The target was dipicolinate synthase subunit A from Clostridia.

Target sequence: MYRFLILGGDPRQLYMARFLKQAGHEISLYYETDLSFSLQEAMEHSHIILCPVPFTKDQKNIHSHNRLSGLEIKRFLQHLRQGHVLFGGNIPAAVKEHCVSAGVPFYDFMKMDEVACKNAVATAEGAIAEAISLSPMNLHQSNCLVTGWGRCAEALAAKLKGMDARVTVAGRCKDKLAHAFCHGYDTLLLEDLDPHIHTFDFIFNTIPAMVLDAPLAMGIQPDAVVIDIASAPGGVDFDTCRKHAVRAKLCPGLPGIYSPMTSARILCQAVMDHL

Starting binder sequence: MSEEERRRLLREEAERLAAKLVEADDDDYGAIEQEIEETFGKFDLDEEEQEEFLAQIQAAIEEIRRRR

Computed backbone of the complex, before any changes:
């Protein structure tokens, strides 16, 4: 039995608290504004500190969905000491430096392959949900383009094929495209997209660099939907899409939005595997 | 650190990450995205500075591609 402190974040924190409590652990939840305890009291009581994914969005405060007061990183570090274990996503350098000097073990969810692999499925489902929400068309027998062939692209292509879409995978690496071909997808080199771009009803980008630039975006057919699930800087010229009335959206953080319970279970398993 | 030195270091980092992105295959993207996030923390970038840094990366990618 461990004593956990779960800080800030989003609904994933609530599900993590539920799962860990059901497993027989003691939970302190610093999530809502009507707390009966201080951060200091909760940290003094707890052994395992679960910070959110991402840890911070402003480099000053631990991220919270409601801008919860009392989560200043500098204040948090004052109470983080030997005997604690820290988990979080994209842990800032200043926090890691403190952990090293204070003898606090720390684990970054965003550097764990198992978390990335399992979250790719949730990301794929979220991308499809976004595409359906924006689209005047169904996916059934539609022409879908997926750019890239990493974990997210593989999961997404499989889900799209399961919905009877006609999937084309575009990338720059011929070996990766051969792997996609072996899974039954049509393939294109990114450099060869221009003569074909007008044929796609749905376009999903997973490459975190510009691939749907202004000339290419101008060729996208007017009813198409573009979903960019890559991290910053993304791969779509959204200004050009907007100017030409193409339905395009950058969709970060999909596992937390669409599948917070599943994402929380993945994170809890990762936590228990490192204890 | 002077503001001029800070801007120079950020520009150099943007050029380095752009070069990595141009040469990256699908297995490399996660690590490069993590390096971008680490730069935000290392230089204590606020939201506006993060957007500017991302734009610098994109501009550097376009420059590299133009030379080819």
């Amino acid at each position: 039995m461990y004593r956990f402190l779960i800080l800030g974040g989003d609904p994933r924190q609530l599900y993590m608290a539920r799962f860990l409590k059901q497993a027989g652990h003691e939970i302190s939840l610093y999530y809502e504004t009507d707390l009966s305890f201080s951060l200091q009291e909760a940290m003094e009581h707890s052994h395992i500190i679960l910070c959110p994914v991402p840890f911070t969005k402003d480099q000053k405060n631990i991220h919270s969905h409601n801008r919860l007061s009392g989560l200043e990183i500098k204040r948090f570090l004052q109470h983080l000491r030997q005997g604690h274990v820290l988990f979080g996503g994209n842990i800032p350098a200043a926090v890691k430096e403190h952990c090293v000097s204070a003898g606090v073990p720390f684990y970054d969810f965003m550097k764990m392959d198992e978390v990335a692999c399992k979250n790719a499925v949730a990301t794929a489902e979220g991308a499809i949900a976004e595409a359906i929400s924006l689209s005047p068309m169904n996916l059934h027998q539609s022409n879908c383009l997926v750019t890239g062939w990493g974990r997210c692209a593989e999961a997404l292509a499989a889900k799209l094929k399961g919905m009877d879409a006609r999937v084309t995978v575009a990338g720059r690496c011929k070996d990766k495209l051969a792997h996609a071909f072996c899974h039954g997808y049509d393939t294109l080199l990114l450099e060869d997209l221009d003569p074909h771009i007008h044929t796609f009803d749905f376009i999903f980008n997973t490459i975190p660099a510009m691939v749907l630039d202004a000339p290419l975006a101008m060729g996208i057919q007017p009813d198409a939907v573009v979903i960019d699930i890559a991290s910053a800087p993304g791969g779509v010229d959204f200004d050009t899409c907007r100017k030409h009335a193409v339905r395009a959206k950058l969709c970060p953080g999909l596992p937390g939005i669409y599948s917070p319970m599943t994402s929380a279970r993945i994170l809890c398993q990762a936590v228990m595997d490192h204890l | 650190m002077s503001e001029e030195e800070r801007r120079r270091l950020l520009r150099e980092e943007a050029e380095r990450l752009a070069a990595k992105l141009v040469e990256a295959d699908d297995d490399d993207y996660g690590a490069i995205e993590q390096e971008i996030e680490e730069t935000f923390g290392k230089f204590d970038l606020d939201e506006e500075e993060q957007e500017e840094f991302l734009a610098q990366i994109q501009a550097a990618i376009e420059e590299i591609r133009r030379r080819r």

All structures and binding effects reported here were predicted by computation, and none is an experimental finding.

The takeaway for Q58K, in helix 3 of the binder, was that predicted binding deteriorated. The mutation replaced a neutral amide with a long, positively charged side chain. Neither this mutant nor the starting design, which remained the baseline, could be placed reliably on the target, so no contact explained the difference.

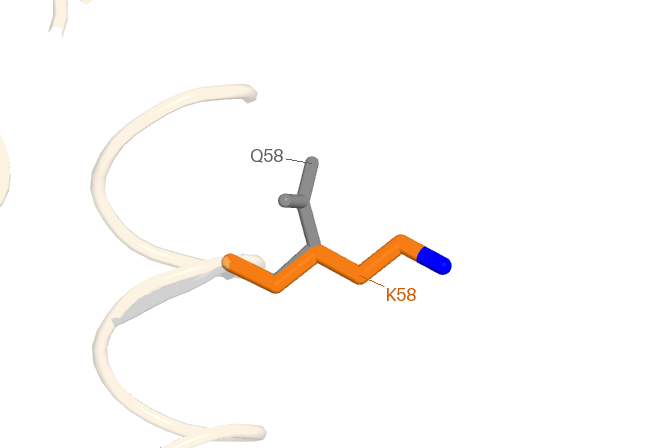
Binder mutation Q58K, with the old binder overlaid on the new pose and the old side chain in gray and the new in orange; target residues, blue in the close-ups, are too distant to appear here. Only one of the repeated predictions is pictured each time, with dashes for its possible hydrogen bonds; some don't hold up in repeat predictions, and the text doesn't count them.

The helix 2 mutant D26F/D27Q/Q34N counted as a loss for predicted binding. It removed two negative charges, added an aromatic ring and shortened an amide. The pose stayed uncertain, and the three effects could not be separated.

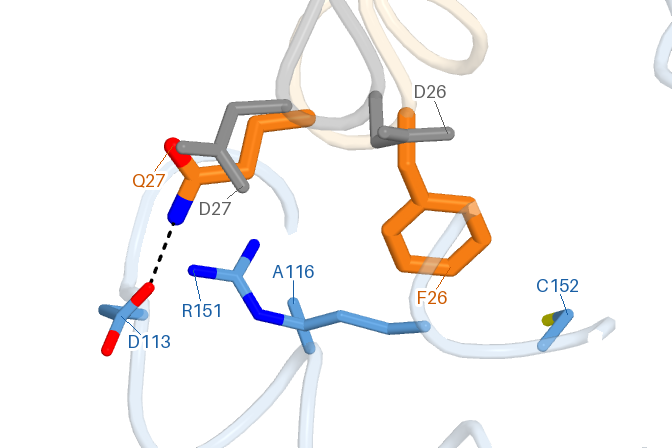
D26F and D27Q with target D113, A116, R151 and C152, the old binder overlaid on the new pose.

With Y29F/E33R/F40R, also in helix 2, the binder was predicted to hold the target more loosely than the baseline did. A hydroxyl was lost, and arginines replaced an acid and an aromatic residue. No dependable interface emerged to show which change mattered.

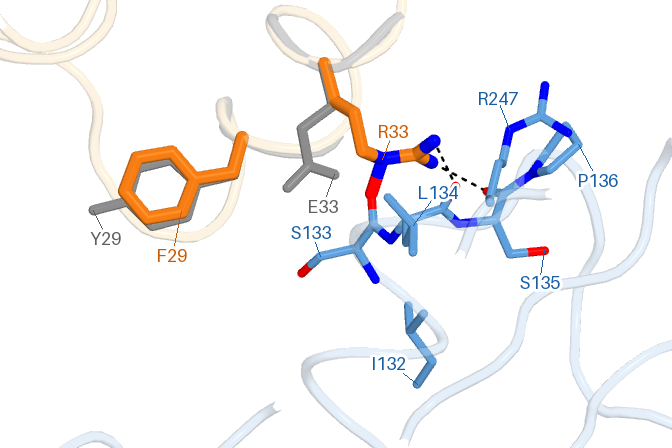
E33R and Y29F with target I132 to P136 and R247, the old binder overlaid on the new pose.

If A24I were made, the prediction indicated, binding would be compromised. It put a bulkier, branched side chain in the loop between binder helices 1 and 2, but the binding mode remained unresolved.

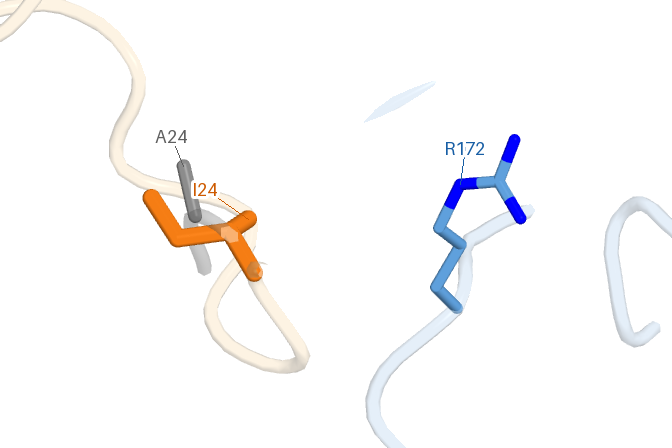
A24I with target R172.

For E33D, the upshot was a decline in predicted binding. This helix 2 mutation kept the negative charge and shortened its reach by one methylene, again without yielding trustworthy contacts.

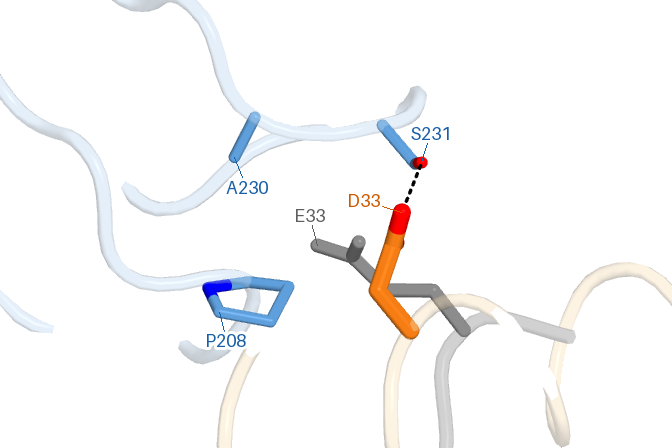
E33D with target P208, A230 and S231.

E38L/L45K/E47D ranked as a setback for predicted binding. It removed a charge from helix 2, placed one in the following loop and shortened an acid in helix 3. The model did not settle on a pose, leaving the cause unknown.

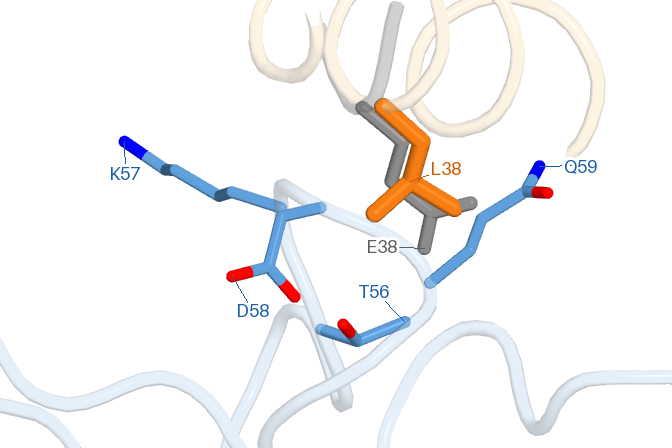
E38L with target T56, K57, D58 and Q59, the old binder overlaid on the new pose.

As for E33H, the mutant was expected to bind less tightly than the baseline. Exchanging the carboxylate for a largely neutral imidazole ring left the binder's placement in doubt.

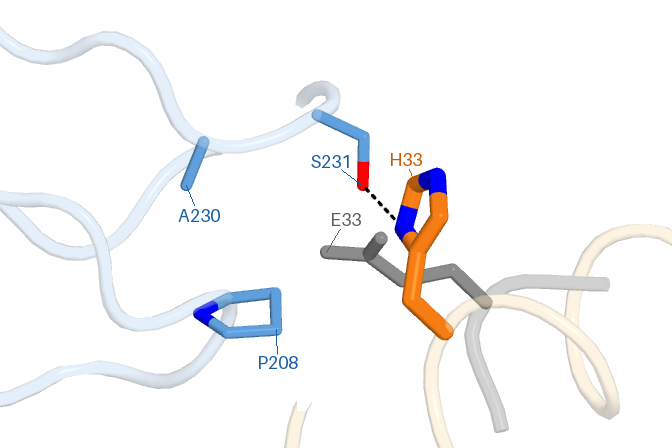
E33H with target P208, A230 and S231.

Were E33G/Q34D/E62Q introduced, modelled binding would suffer. The mutations shifted a negative charge one position along helix 2 and removed another from helix 3. Glycine tends to destabilize helices and may have contributed, although no reliable structure supported that inference.

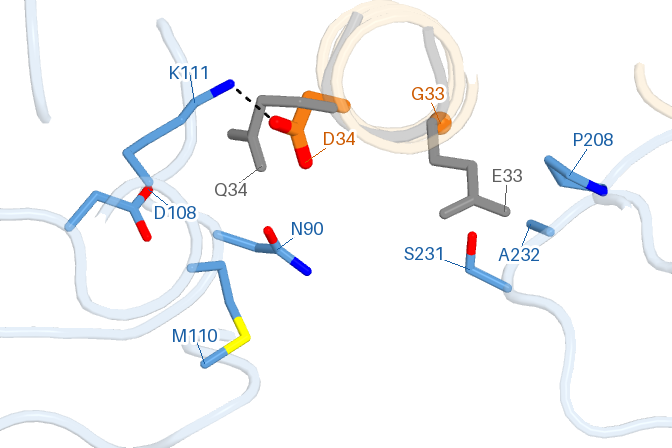
Q34D and E33G with target N90, D108, M110, K111, P208, S231 and A232.

The result for A24Q was poorer predicted binding. Like isoleucine, the polar glutamine enlarged this loop residue without establishing a credible pose.

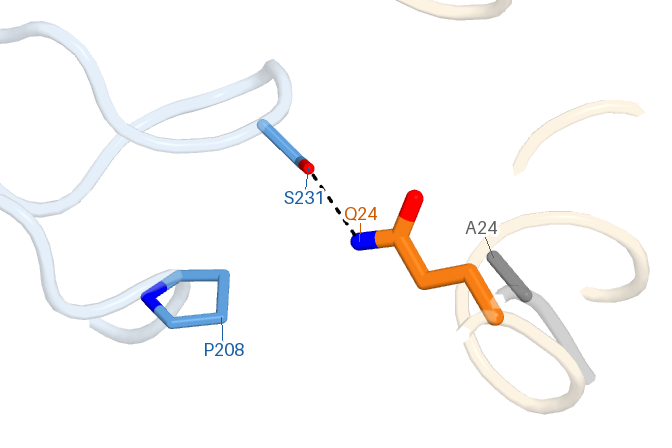
A24Q with target P208 and S231, the old binder overlaid on the new pose.

L21N came out behind the baseline in predicted binding. Asparagine is more polar than leucine and less suited to a helix, so it may have unsettled binder helix 1. There were no dependable contacts against which to check this.

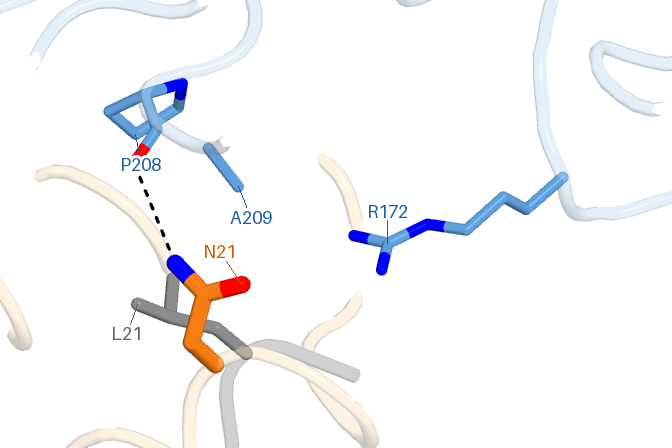
L21N with target R172, P208 and A209.

In the case of E33Y, the computed association with the target was weaker. An aromatic side chain thus joined aspartate and histidine in failing to define an interface from this position, and the starting design was still the baseline.

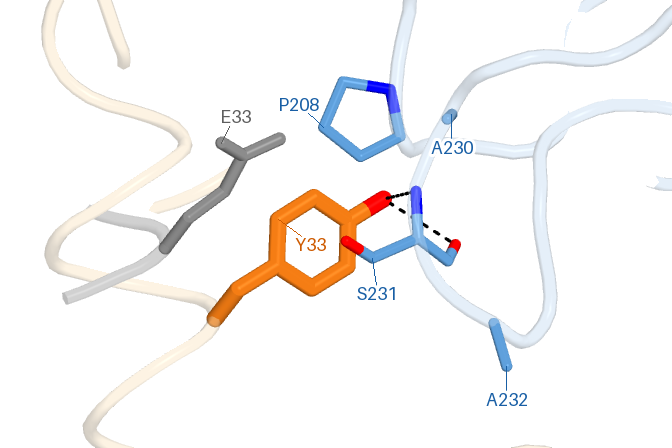
E33Y with target P208, A230, S231 and A232.

If Q58N were made, the model indicated, binding would be greatly improved. Whereas the Q58 design had no reliable pose, binder N58 in helix 3 hydrogen-bonded to the backbone of target M210 and P233 and rested against both loop residues. Asparagine carries the same amide as glutamine on a shorter arm. It plausibly let the helix sit close to these loops while pairing with their backbone, a fit that the longer glutamine and lysine may not have allowed. This mutant became the baseline.

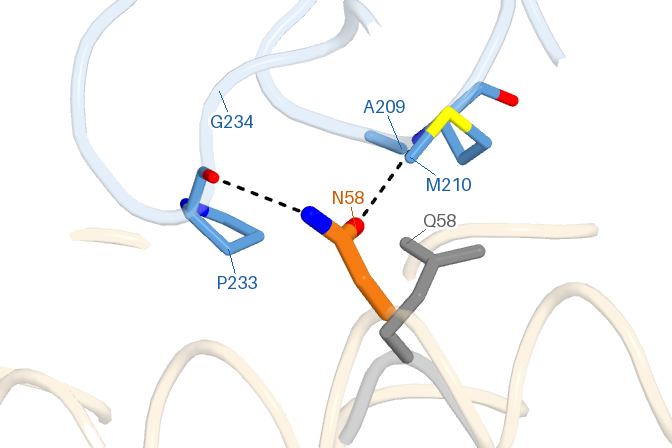
Q58N with target A209, M210, P233 and G234.

The takeaway for E62V was a large gain in predicted binding. Binder position 62, one helical turn from N58, lay against target M210 both before and after the mutation. The likely difference was the quality of that contact, since a small hydrophobic side chain suits methionine better than a carboxylate that prefers water. E62V was carried forward with Q58N.

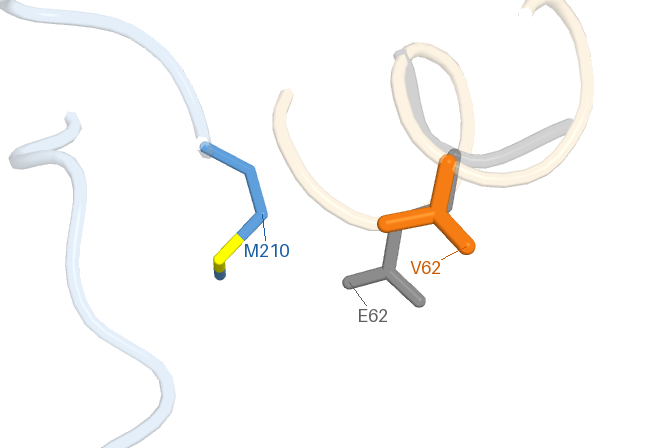
E62V with target M210.

E23L/D27E/I57K amounted to a heavy loss for predicted binding. Binder position 23, in helix 1, kept its backbone hydrogen bond to target R172. Position 27 kept its salt bridge to target K176, and binder D26 gained one to the same lysine. In helix 3, however, I57 had packed against target P233, whereas K57 only grazed target P208. Binder L21 also lost contact with target P233, L54 with target A232, and N58 lost its hydrogen bond to the target M210 backbone. A charge introduced at this nonpolar patch was the most plausible cause, although I57K was not tested alone. The baseline was retained.

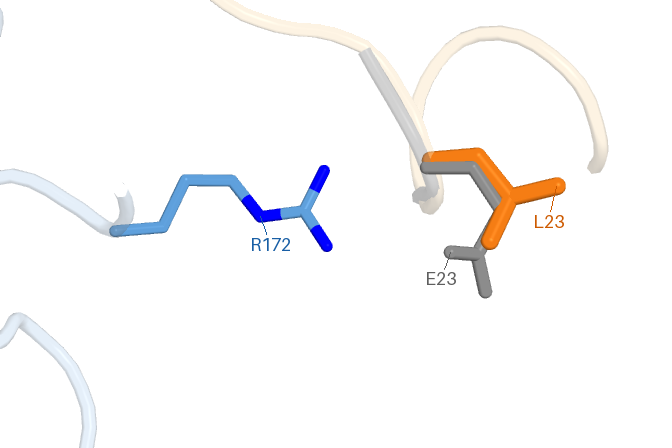
E23L with target R172.

With E33K/L45F/E47Q, the binder was predicted to bind far more loosely than the baseline. Binder E33 had hydrogen-bonded to target S231, and K33 touched the serine without that bond, perhaps because lysine cannot accept a hydrogen bond as a carboxylate can. Loop position 45 remained marginal to target D58 and Q59. Binder E47 had lain against target K57, but the uncharged Q47 only brushed target K57 and D58. Also lost were the contacts of binder Q34 with target K111 and binder I57 with target P233, and the hydrogen bond from binder Q50 to the target K57 backbone. The loosening was too widespread to assign to one mutation, and none of the three was kept.

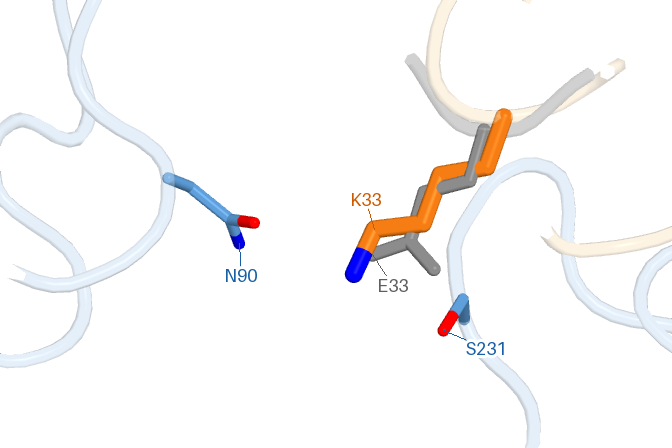
E33K with target N90 and S231.

Were E37Q/D44I/L54N introduced, modelled binding would improve. In binder helix 2, E37 had scarcely reached target N90, whereas Q37 packed against it. In the following loop, D44 had only skimmed target Q59, whereas I44 lay against both Q59 and K60, possibly because isoleucine suits the aliphatic stems of those side chains. In helix 3, N54 preserved the contacts of L54 with target A232 and P233, and binder I36 newly met A232. The gain probably reflected this broader packing, but no single mutation could be credited. All three were kept.

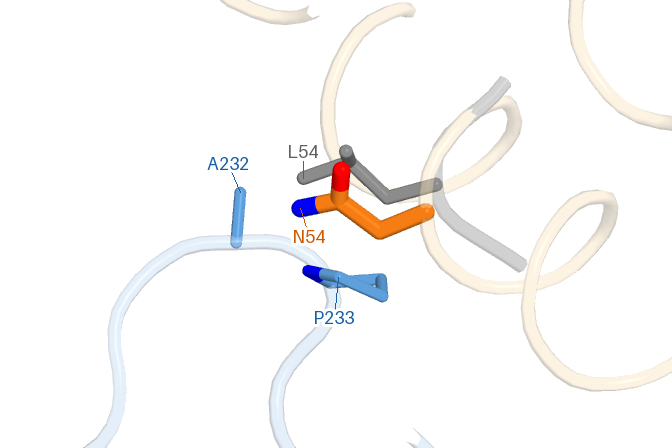
L54N with target A232 and P233.

The best design overall combined E37Q, D44I, L54N, Q58N and E62V. It was predicted to bind far better than the starting design, through an interface modelled with confidence.

Final binder sequence: MSEEERRRLLREEAERLAAKLVEADDDDYGAIEQEIQETFGKFILDEEEQEEFNAQINAAIVEIRRRR

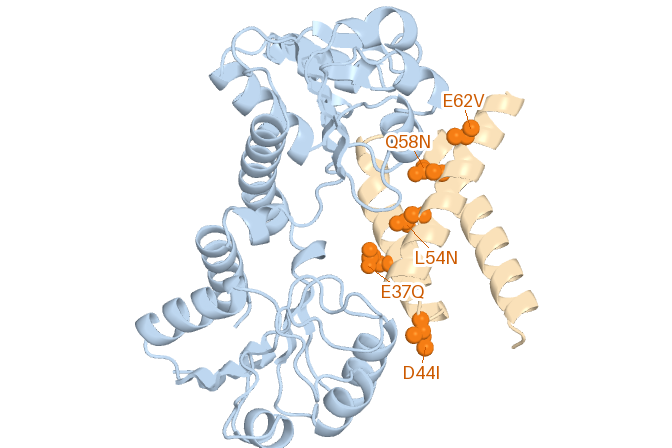
The final complex, with the target in pale blue, the binder in pale orange and the side chains that differ from the start as orange spheres.

The predictions favored a binder that fitted closely against the target loops spanning I207 to M210 and S231 to G234. The best-supported preferences were a short amide at binder position 58, which in the final model hydrogen-bonded to the backbone of target M210, P233 and G234, and a small hydrophobic residue at 62 against M210. Around these, binder L21, Y29, I36, I57 and I61 covered the nonpolar target residues I207, P208, A209, A232 and P233, while position 54 accommodated leucine or asparagine. Binder E33 hydrogen-bonded to target S231, and R65 to the target M210 backbone.

On one flank, the favored design paired acidic D27 with target K176 and set D26 against target W149 and G150, with a hydrogen bond to the W149 backbone. The backbone of binder residues 23 and 24 engaged target R172. On the other flank, binder F40, I44, E47 and Q50 met the target loop from K57 to K60, and the amides Q34 and Q37 lay against target K111 and N90, respectively. These roles rested mainly on modelled contacts rather than on isolated mutations.

The predictions argued against a longer side chain at binder position 58 or an acid at 62. More tentatively, because the evidence came from combined mutations or uncertain poses, they also disfavored lysine at 57, replacing E33, neutralizing E47, making L21 polar and enlarging A24.